Editing a minibinder against the molybdopterin synthase sulfur carrier subunit

The target is the bacterial molybdopterin synthase sulfur carrier subunit.

Target sequence: MADVVIPIEVAKSFCEGKTDHTVGGDNIRDLVKELCKLYPGIDVRLNQGLAVAIDGEIFQDWLLEEVGPSSQVNFIPAIEGG

Starting binder: HLSEEEREFRREAARLLYKLRRIMRRLAAAFGVREEAREEVEEFLREFVRKARERGDPRKAYIETFNEFVRYLQSLNQ

Here is the predicted structure of the unmutated complex.
């Protein structure tokens, strides 16, 4: 099970303000599928302008990145340009 | 005299400190609050060093500090 933190603006729109979730899966795609079962349509929103941090490592192209048990996952604004 | 374990701890903590400072600045920019967060970056880095020393686990301290900083940044956009 991974801990997933959703940006507050997304949580307000889809999750009644709940930012912290614990869901199962072996990669980010799995985690998003589980979230989408709970909150239909959230997958579309999560793919709009967001990056993912997994245990403090930031990924811009994150769908297939693997997660482990107790991984901490944060959806964050995309980090653009330098 | 430093043990090999103490030398490795110091090397890893130093590496993670440098990484954390760089990443926190990038995160603040991504959240659109670079100036608001500027002074807080150093406070979070001091807290990272303190936690890393107390626990002897710099990677765990890094992950915790990273997550706390993300939550701080989100609070500035509320």
């Amino acid at each position: 099970m991974a801990d997933v933190v959703i940006p507050i603006e997304v949580a307000k729109s889809f999750c009644e303000g709940k930012t912290d979730h614990t869901v199962g899966g072996d990669n980010i795609r799995d985690l998003v599928k589980e979230l989408c079962k709970l909150y239909p349509g959230i997958d579309v929103r999560l793919n709009q302008g967001l990056a993912v941090a997994i245990d403090g490592e930031i990924f811009q192209d994150w769908l297939l990145e693997e997660v482990g048990p107790s991984s901490q996952v944060n959806f964050i604004p995309a980090i653009e340009g330098g | 005299h430093l043990s090999e374990e103490e030398r490795e701890f110091r090397r890893e903590a130093a590496r993670l400190l440098y990484k954390l400072r760089r990443i926190m600045r990038r995160l603040a920019a991504a959240f659109g609050v670079r100036e608001e967060a500027r002074e807080e970056v150093e406070e979070f880095l001091r807290e990272f060093v303190r936690k890393a020393r107390e626990r002897g686990d710099p990677r765990k301290a890094y992950i915790e500090t990273f997550n706390e900083f993300v939550r701080y940044l989100q609070s500035l956009n509320q």

All structures and outcomes here are computed predictions, and none has been tested by experiment.

What does F31M, in the binder's first helix, do to the starting design? It is expected to reduce affinity. Phe31 rests against the target's Ile76 and Pro77, whereas Met31 keeps only Pro77. Some contacts form elsewhere and binder Ala30 loses target Ile79, but on balance a flat ring seems to suit this nonpolar patch better than a flexible chain. The starting design remains the baseline, the best design so far, from which each variant is made.

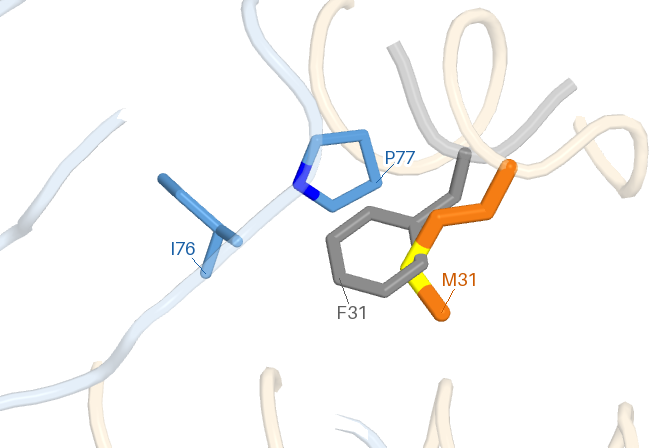
F31M is shown with the old side chain in gray, the new one in orange, and target Ile76 and Pro77 in blue. Here and below, any dashes link polar atoms that lie close in one sampled model; the description keeps to bonds found in a majority of the models.

How does L27Q in the first helix fare with Q74Y in the third? This variant comes out far behind in the prediction. In the baseline, Leu27 lies against target Ile58, and Gln74 grazes target Val5 through Ile8 and Phe75. The variant cannot be placed reliably, so its contacts are unknown. A polar amide may be a poor partner for isoleucine, but either edit could be responsible.

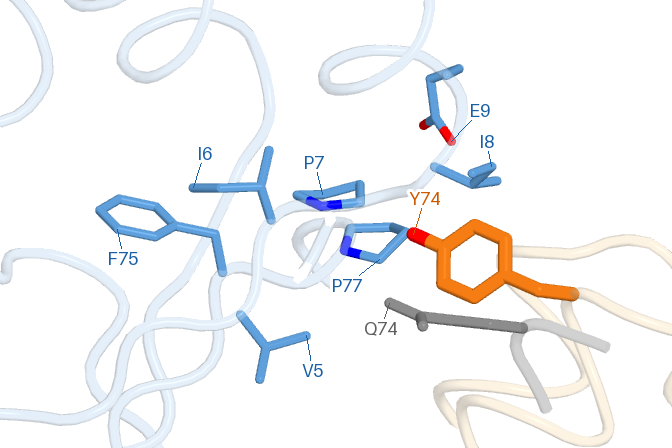
Q74Y is shown with the target stretch from Val5 to Glu9, plus Phe75 and Pro77.

What about R26I with F66M? The pair is predicted to destabilize the complex greatly. Arg26 in the first helix originally leans on target Ile79, while Phe66 in the third covers target Ala53 and Gly56. No dependable arrangement emerges after the edits. Such small target residues may need a broad ring to cover them, though neither edit is tested alone.

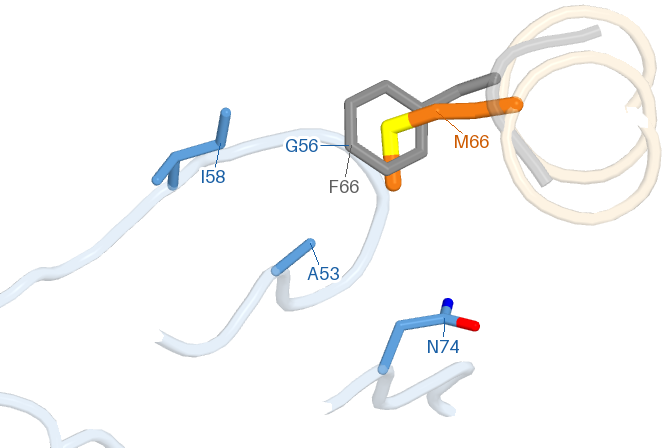
F66M is shown beside target Ala53, Gly56, Ile58 and Asn74.

What happens when the first helix takes both K19N and L27W? The variant is expected to be a much weaker binder. Lys19 forms a salt bridge with target Glu57, which neutral asparagine cannot do, and tryptophan is much bulkier than the leucine beside target Ile58. Lost charge and crowding are both plausible causes, but the variant's placement is too uncertain to tell.

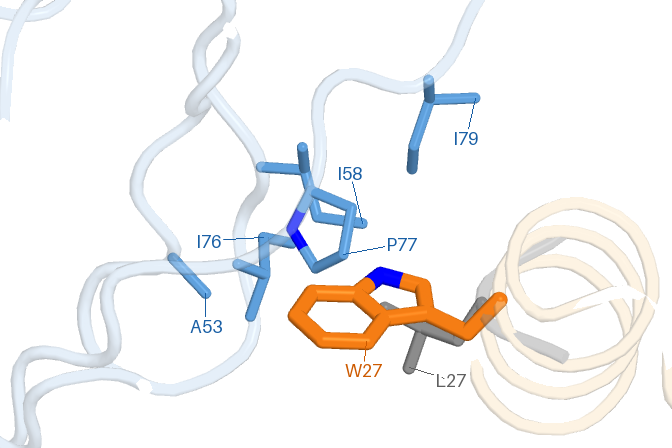
L27W, with the variant laid onto the baseline's pose, is shown among target Ala53, Ile58, Ile76, Pro77 and Ile79.

How does F31Y do alongside I63T? This combination comes out behind in the prediction. Tyr31 retains the ring's contacts with target Ile76 and Pro77. In the third helix, Ile63 sits against target Asp55, which the smaller Thr63 only brushes, and binder Gln78 also loses target Ile8. Looser packing may explain the result, although the tyrosine's added hydroxyl could contribute.

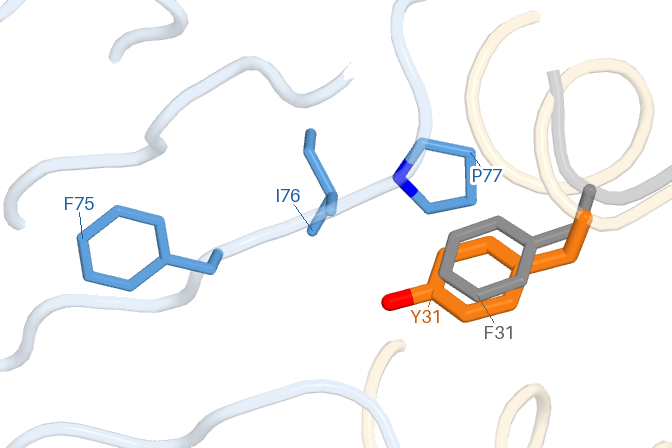
F31Y is shown next to target Phe75, Ile76 and Pro77.

And if K19N is paired with Y62H? The edits are expected to reduce affinity sharply. Tyr62, in the third helix, lies over target Gly56 and hydrogen bonds to its backbone. The shorter histidine may not reach that far, and the charge that Lys19 offers target Glu57 goes at the same time. With no trustworthy structure for the variant, this remains an inference.

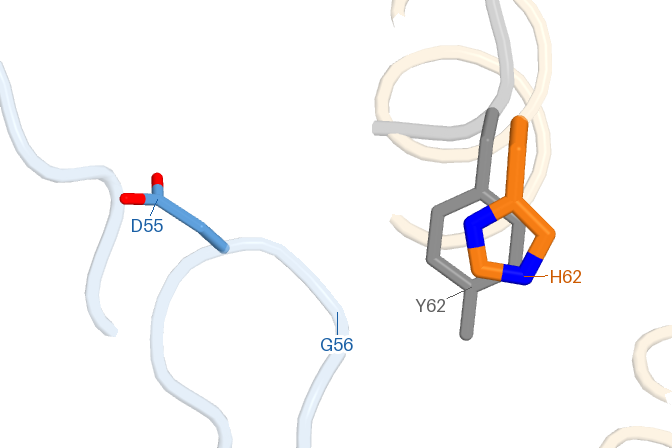
Y62H is shown with target Asp55 and Gly56.

What comes of F31L together with R71Y? The prediction puts this variant far behind, with no clear binding position. The edits replace the ring facing target Ile76 and Pro77, along with a third-helix arginine that forms a salt bridge with target Asp20. Leucine offers less surface and tyrosine has no positive charge, so both may play a part.

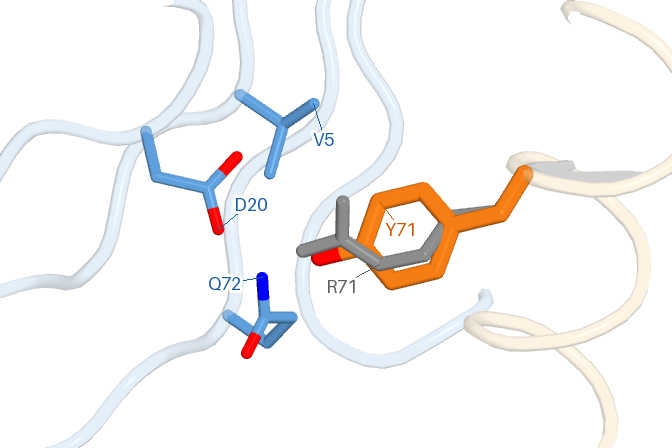
R71Y, with the variant laid onto the baseline's pose, is shown near target Val5, Asp20 and Gln72.

What is the effect of K19R with F31Y? A weaker binder is expected. Tyr31 again meets target Ile76 and Pro77, but Arg19 finds no lasting partner, whereas Lys19 pairs with target Glu57. Positive charge alone apparently does not secure that bridge, though its loss cannot be separated from the effect of the tyrosine.

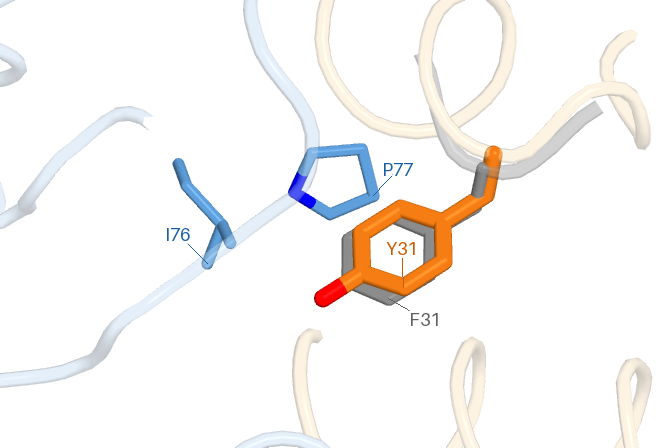
F31Y is shown against target Ile76 and Pro77.

How about F31Y with I63R? These edits are predicted to destabilize the complex. Like isoleucine, Arg63 rests on target Asp55, with no salt bridge despite the opposite charges. Tyr31 keeps target Pro77 but loses Ile76. Every variant carrying F31Y trails the baseline, which suggests that the hydroxyl is unwelcome, although a second edit is always present.

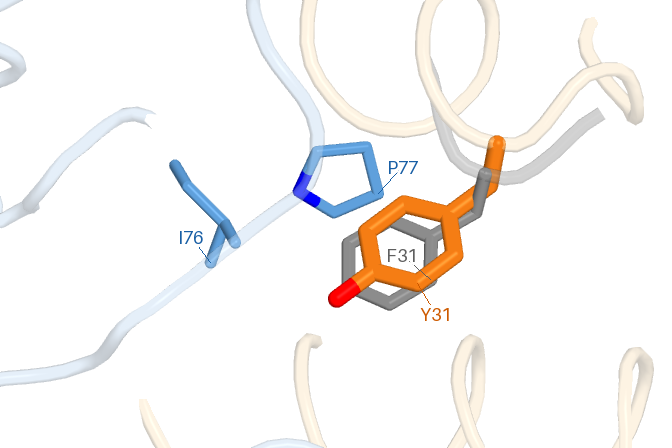
F31Y is shown with target Ile76 and Pro77 alongside.

What does N67T do in the third helix? It is expected to enhance affinity. Asn67 hydrogen bonds to the target's Asn74, and Thr67 preserves that bond while also nestling against target Gln72. Elsewhere, binder Leu27 gains contact with target Ile76. Threonine carries both a hydroxyl and a methyl group, which probably lets it bond and pack against this strand at once. N67T is carried forward into the new baseline.

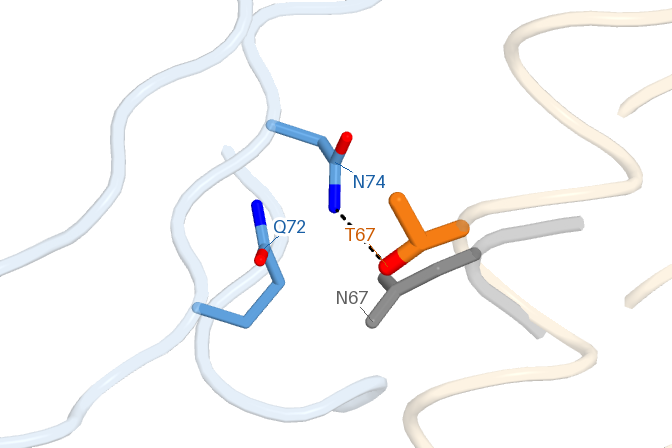
N67T is shown with target Gln72 and Asn74.

How does this baseline respond to Y62L? The edit is predicted to destabilize the complex severely, leaving the binder's position unresolved. Leucine has neither the ring that covers target Gly56 nor a hydroxyl to bond with its backbone. Because glycine leaves its backbone exposed, tyrosine seems especially well matched here, and this time the loss traces to a single edit.

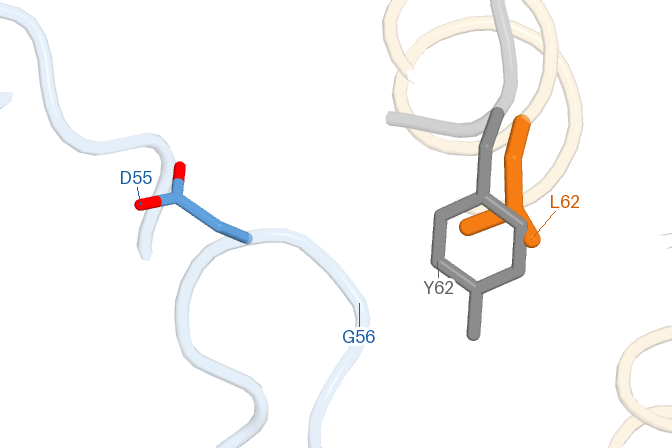
Y62L is shown beside target Asp55 and Gly56.

What follows from R26K in the first helix? The variant comes out about level in the prediction. Arg26 lies along target Ile79, while Lys26 only skims it. That suggests the closer contact adds little, and the baseline keeps its arginine.

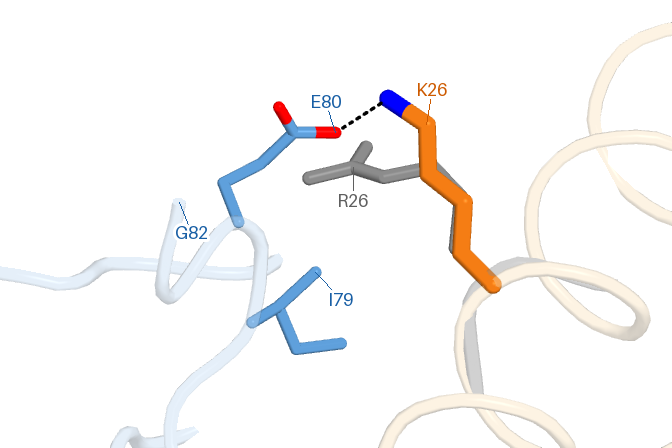
R26K is shown near target Ile79, Glu80 and Gly82.

What if the only edit is F66W? The result is expected to be a far weaker binder. Phe66 fits against target Ala53 and Gly56, but with tryptophan no convincing complex appears. The larger double ring probably does not fit the space, so being aromatic seems insufficient at this position.

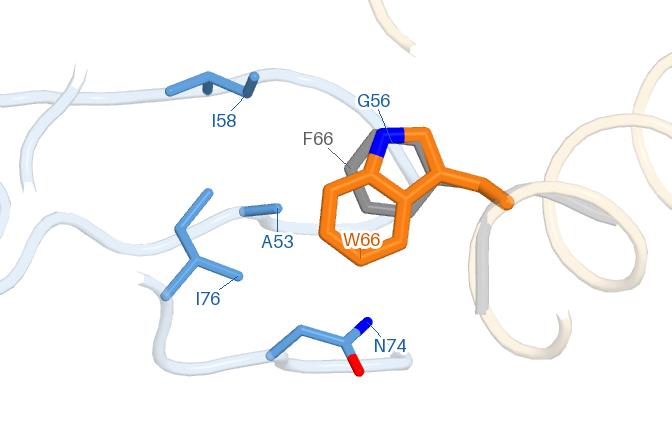
F66W, with the variant laid onto the baseline's pose, is shown among target Ala53, Gly56, Ile58, Asn74 and Ile76.

And what of F66W combined with Q74R? This variant also falls far behind in the prediction and has no reliable placement. Along with the change over target Ala53 and Gly56, a long, charged arginine replaces the glutamine that grazes target Val5 through Ile8. Since F66W causes a large loss by itself, little can be learned about Arg74.

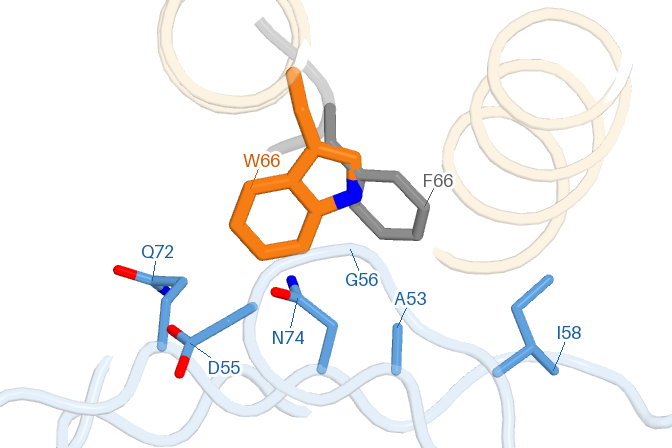
F66W is shown with target Ala53, Asp55, Gly56, Ile58, Gln72 and Asn74.

Where do K19S and Y62W leave the design? They are expected to reduce affinity greatly. Serine cannot reproduce the lysine's salt bridge with target Glu57, and tryptophan has a different shape and hydrogen-bonding geometry from the tyrosine at target Gly56. The new contacts cannot be established, but the result agrees with the other replacements of Tyr62, all of which fare badly.

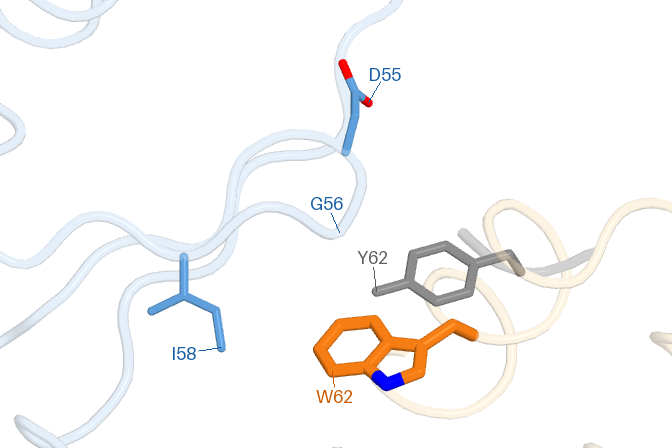
Y62W is shown beside target Asp55, Gly56 and Ile58.

What does V70E bring to the third helix? It is predicted to destabilize the complex by a wide margin. Val70 sits against target Ile76. In the variant the binder docks differently, with Glu70 touching target Pro7 and Ile8 and hydrogen bonding to the Ile8 backbone. Burying a charge against isoleucine is probably costly enough to displace the binder, and the new contacts do not appear to compensate.

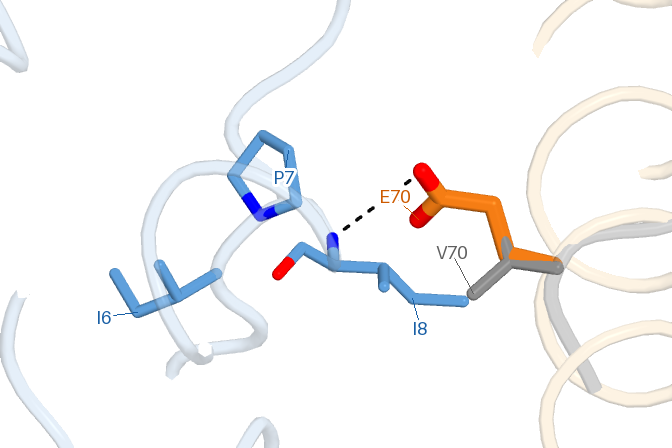
V70E, with the baseline binder laid onto the variant's pose, is shown near target Ile6, Pro7 and Ile8.

How does R25K fare together with Q74N? This variant is expected to be a stronger binder. Position 25, in the first helix, has no consistent contact with the target as either arginine or lysine. Where Gln74 only grazes the target, the binder's new Asn74 hydrogen bonds to the backbone of target Ile6 and Ile8 and fits against Pro7 and Ile8. Binder Val70 also gains contact with the target's own Asn74. The shorter side chain seems to hold its amide at a suitable distance from the loop, making Q74N the likelier cause, although no variant isolates it. Both edits are carried forward.

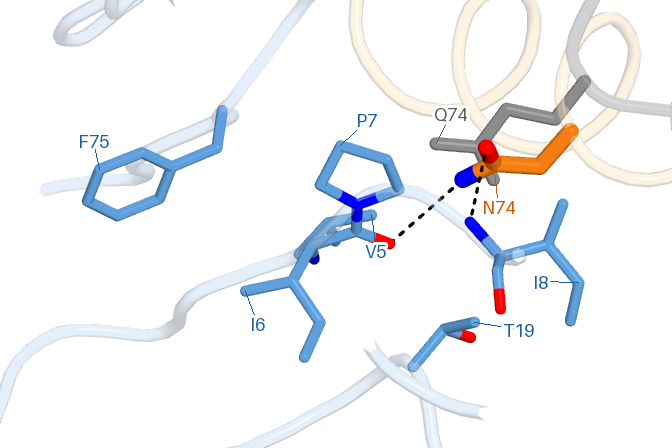
Q74N is shown with target Val5 through Ile8, Thr19 and Phe75.

The best design overall carries R25K, N67T and Q74N, and it comes out far ahead of the starting design in the prediction, with a confidently modelled interface.

Final binder: HLSEEEREFRREAARLLYKLRRIMKRLAAAFGVREEAREEVEEFLREFVRKARERGDPRKAYIETFTEFVRYLNSLNQ

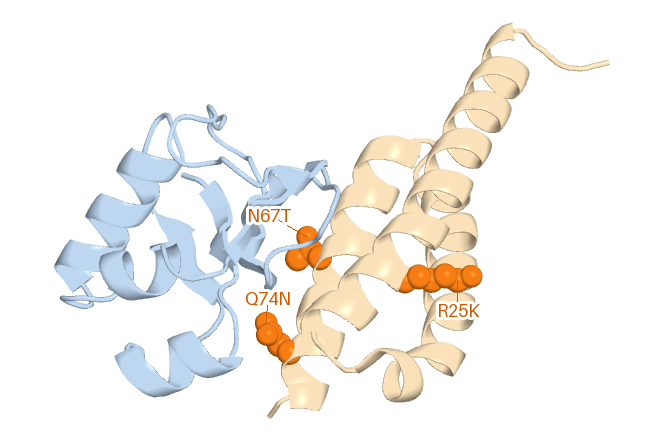
The whole final complex is shown with the target in pale blue, the binder in pale orange, and the side chains changed by R25K, N67T and Q74N as orange spheres.

What does this target want from a binder? The predictions favor a third helix with closely fitted side chains: tyrosine at 62 to cover target Gly56 and bond to its backbone, phenylalanine at 66 over target Ala53 and Gly56, and a compact nonpolar residue such as valine at 70 against target Ile76. A single edit at each of these positions brings a large predicted loss. Nearby, short polar side chains that both bond and pack are favored, namely threonine at 67 for target Gln72 and Asn74, and probably asparagine at binder position 74 for the target loop from Ile6 to Ile8.

In the first helix, the predictions favor phenylalanine at 31 against target Ile76 and Pro77, while position 26 accepts arginine or lysine. Evidence from paired edits is less certain, but it supports keeping binder Leu27 and Ile63 for packing, and Lys19 and Arg71 for salt bridges with target Glu57 and Asp20. The changes that the predictions discourage are replacing the rings at 31 and 62, enlarging the ring at 66, and putting a negative charge at 70.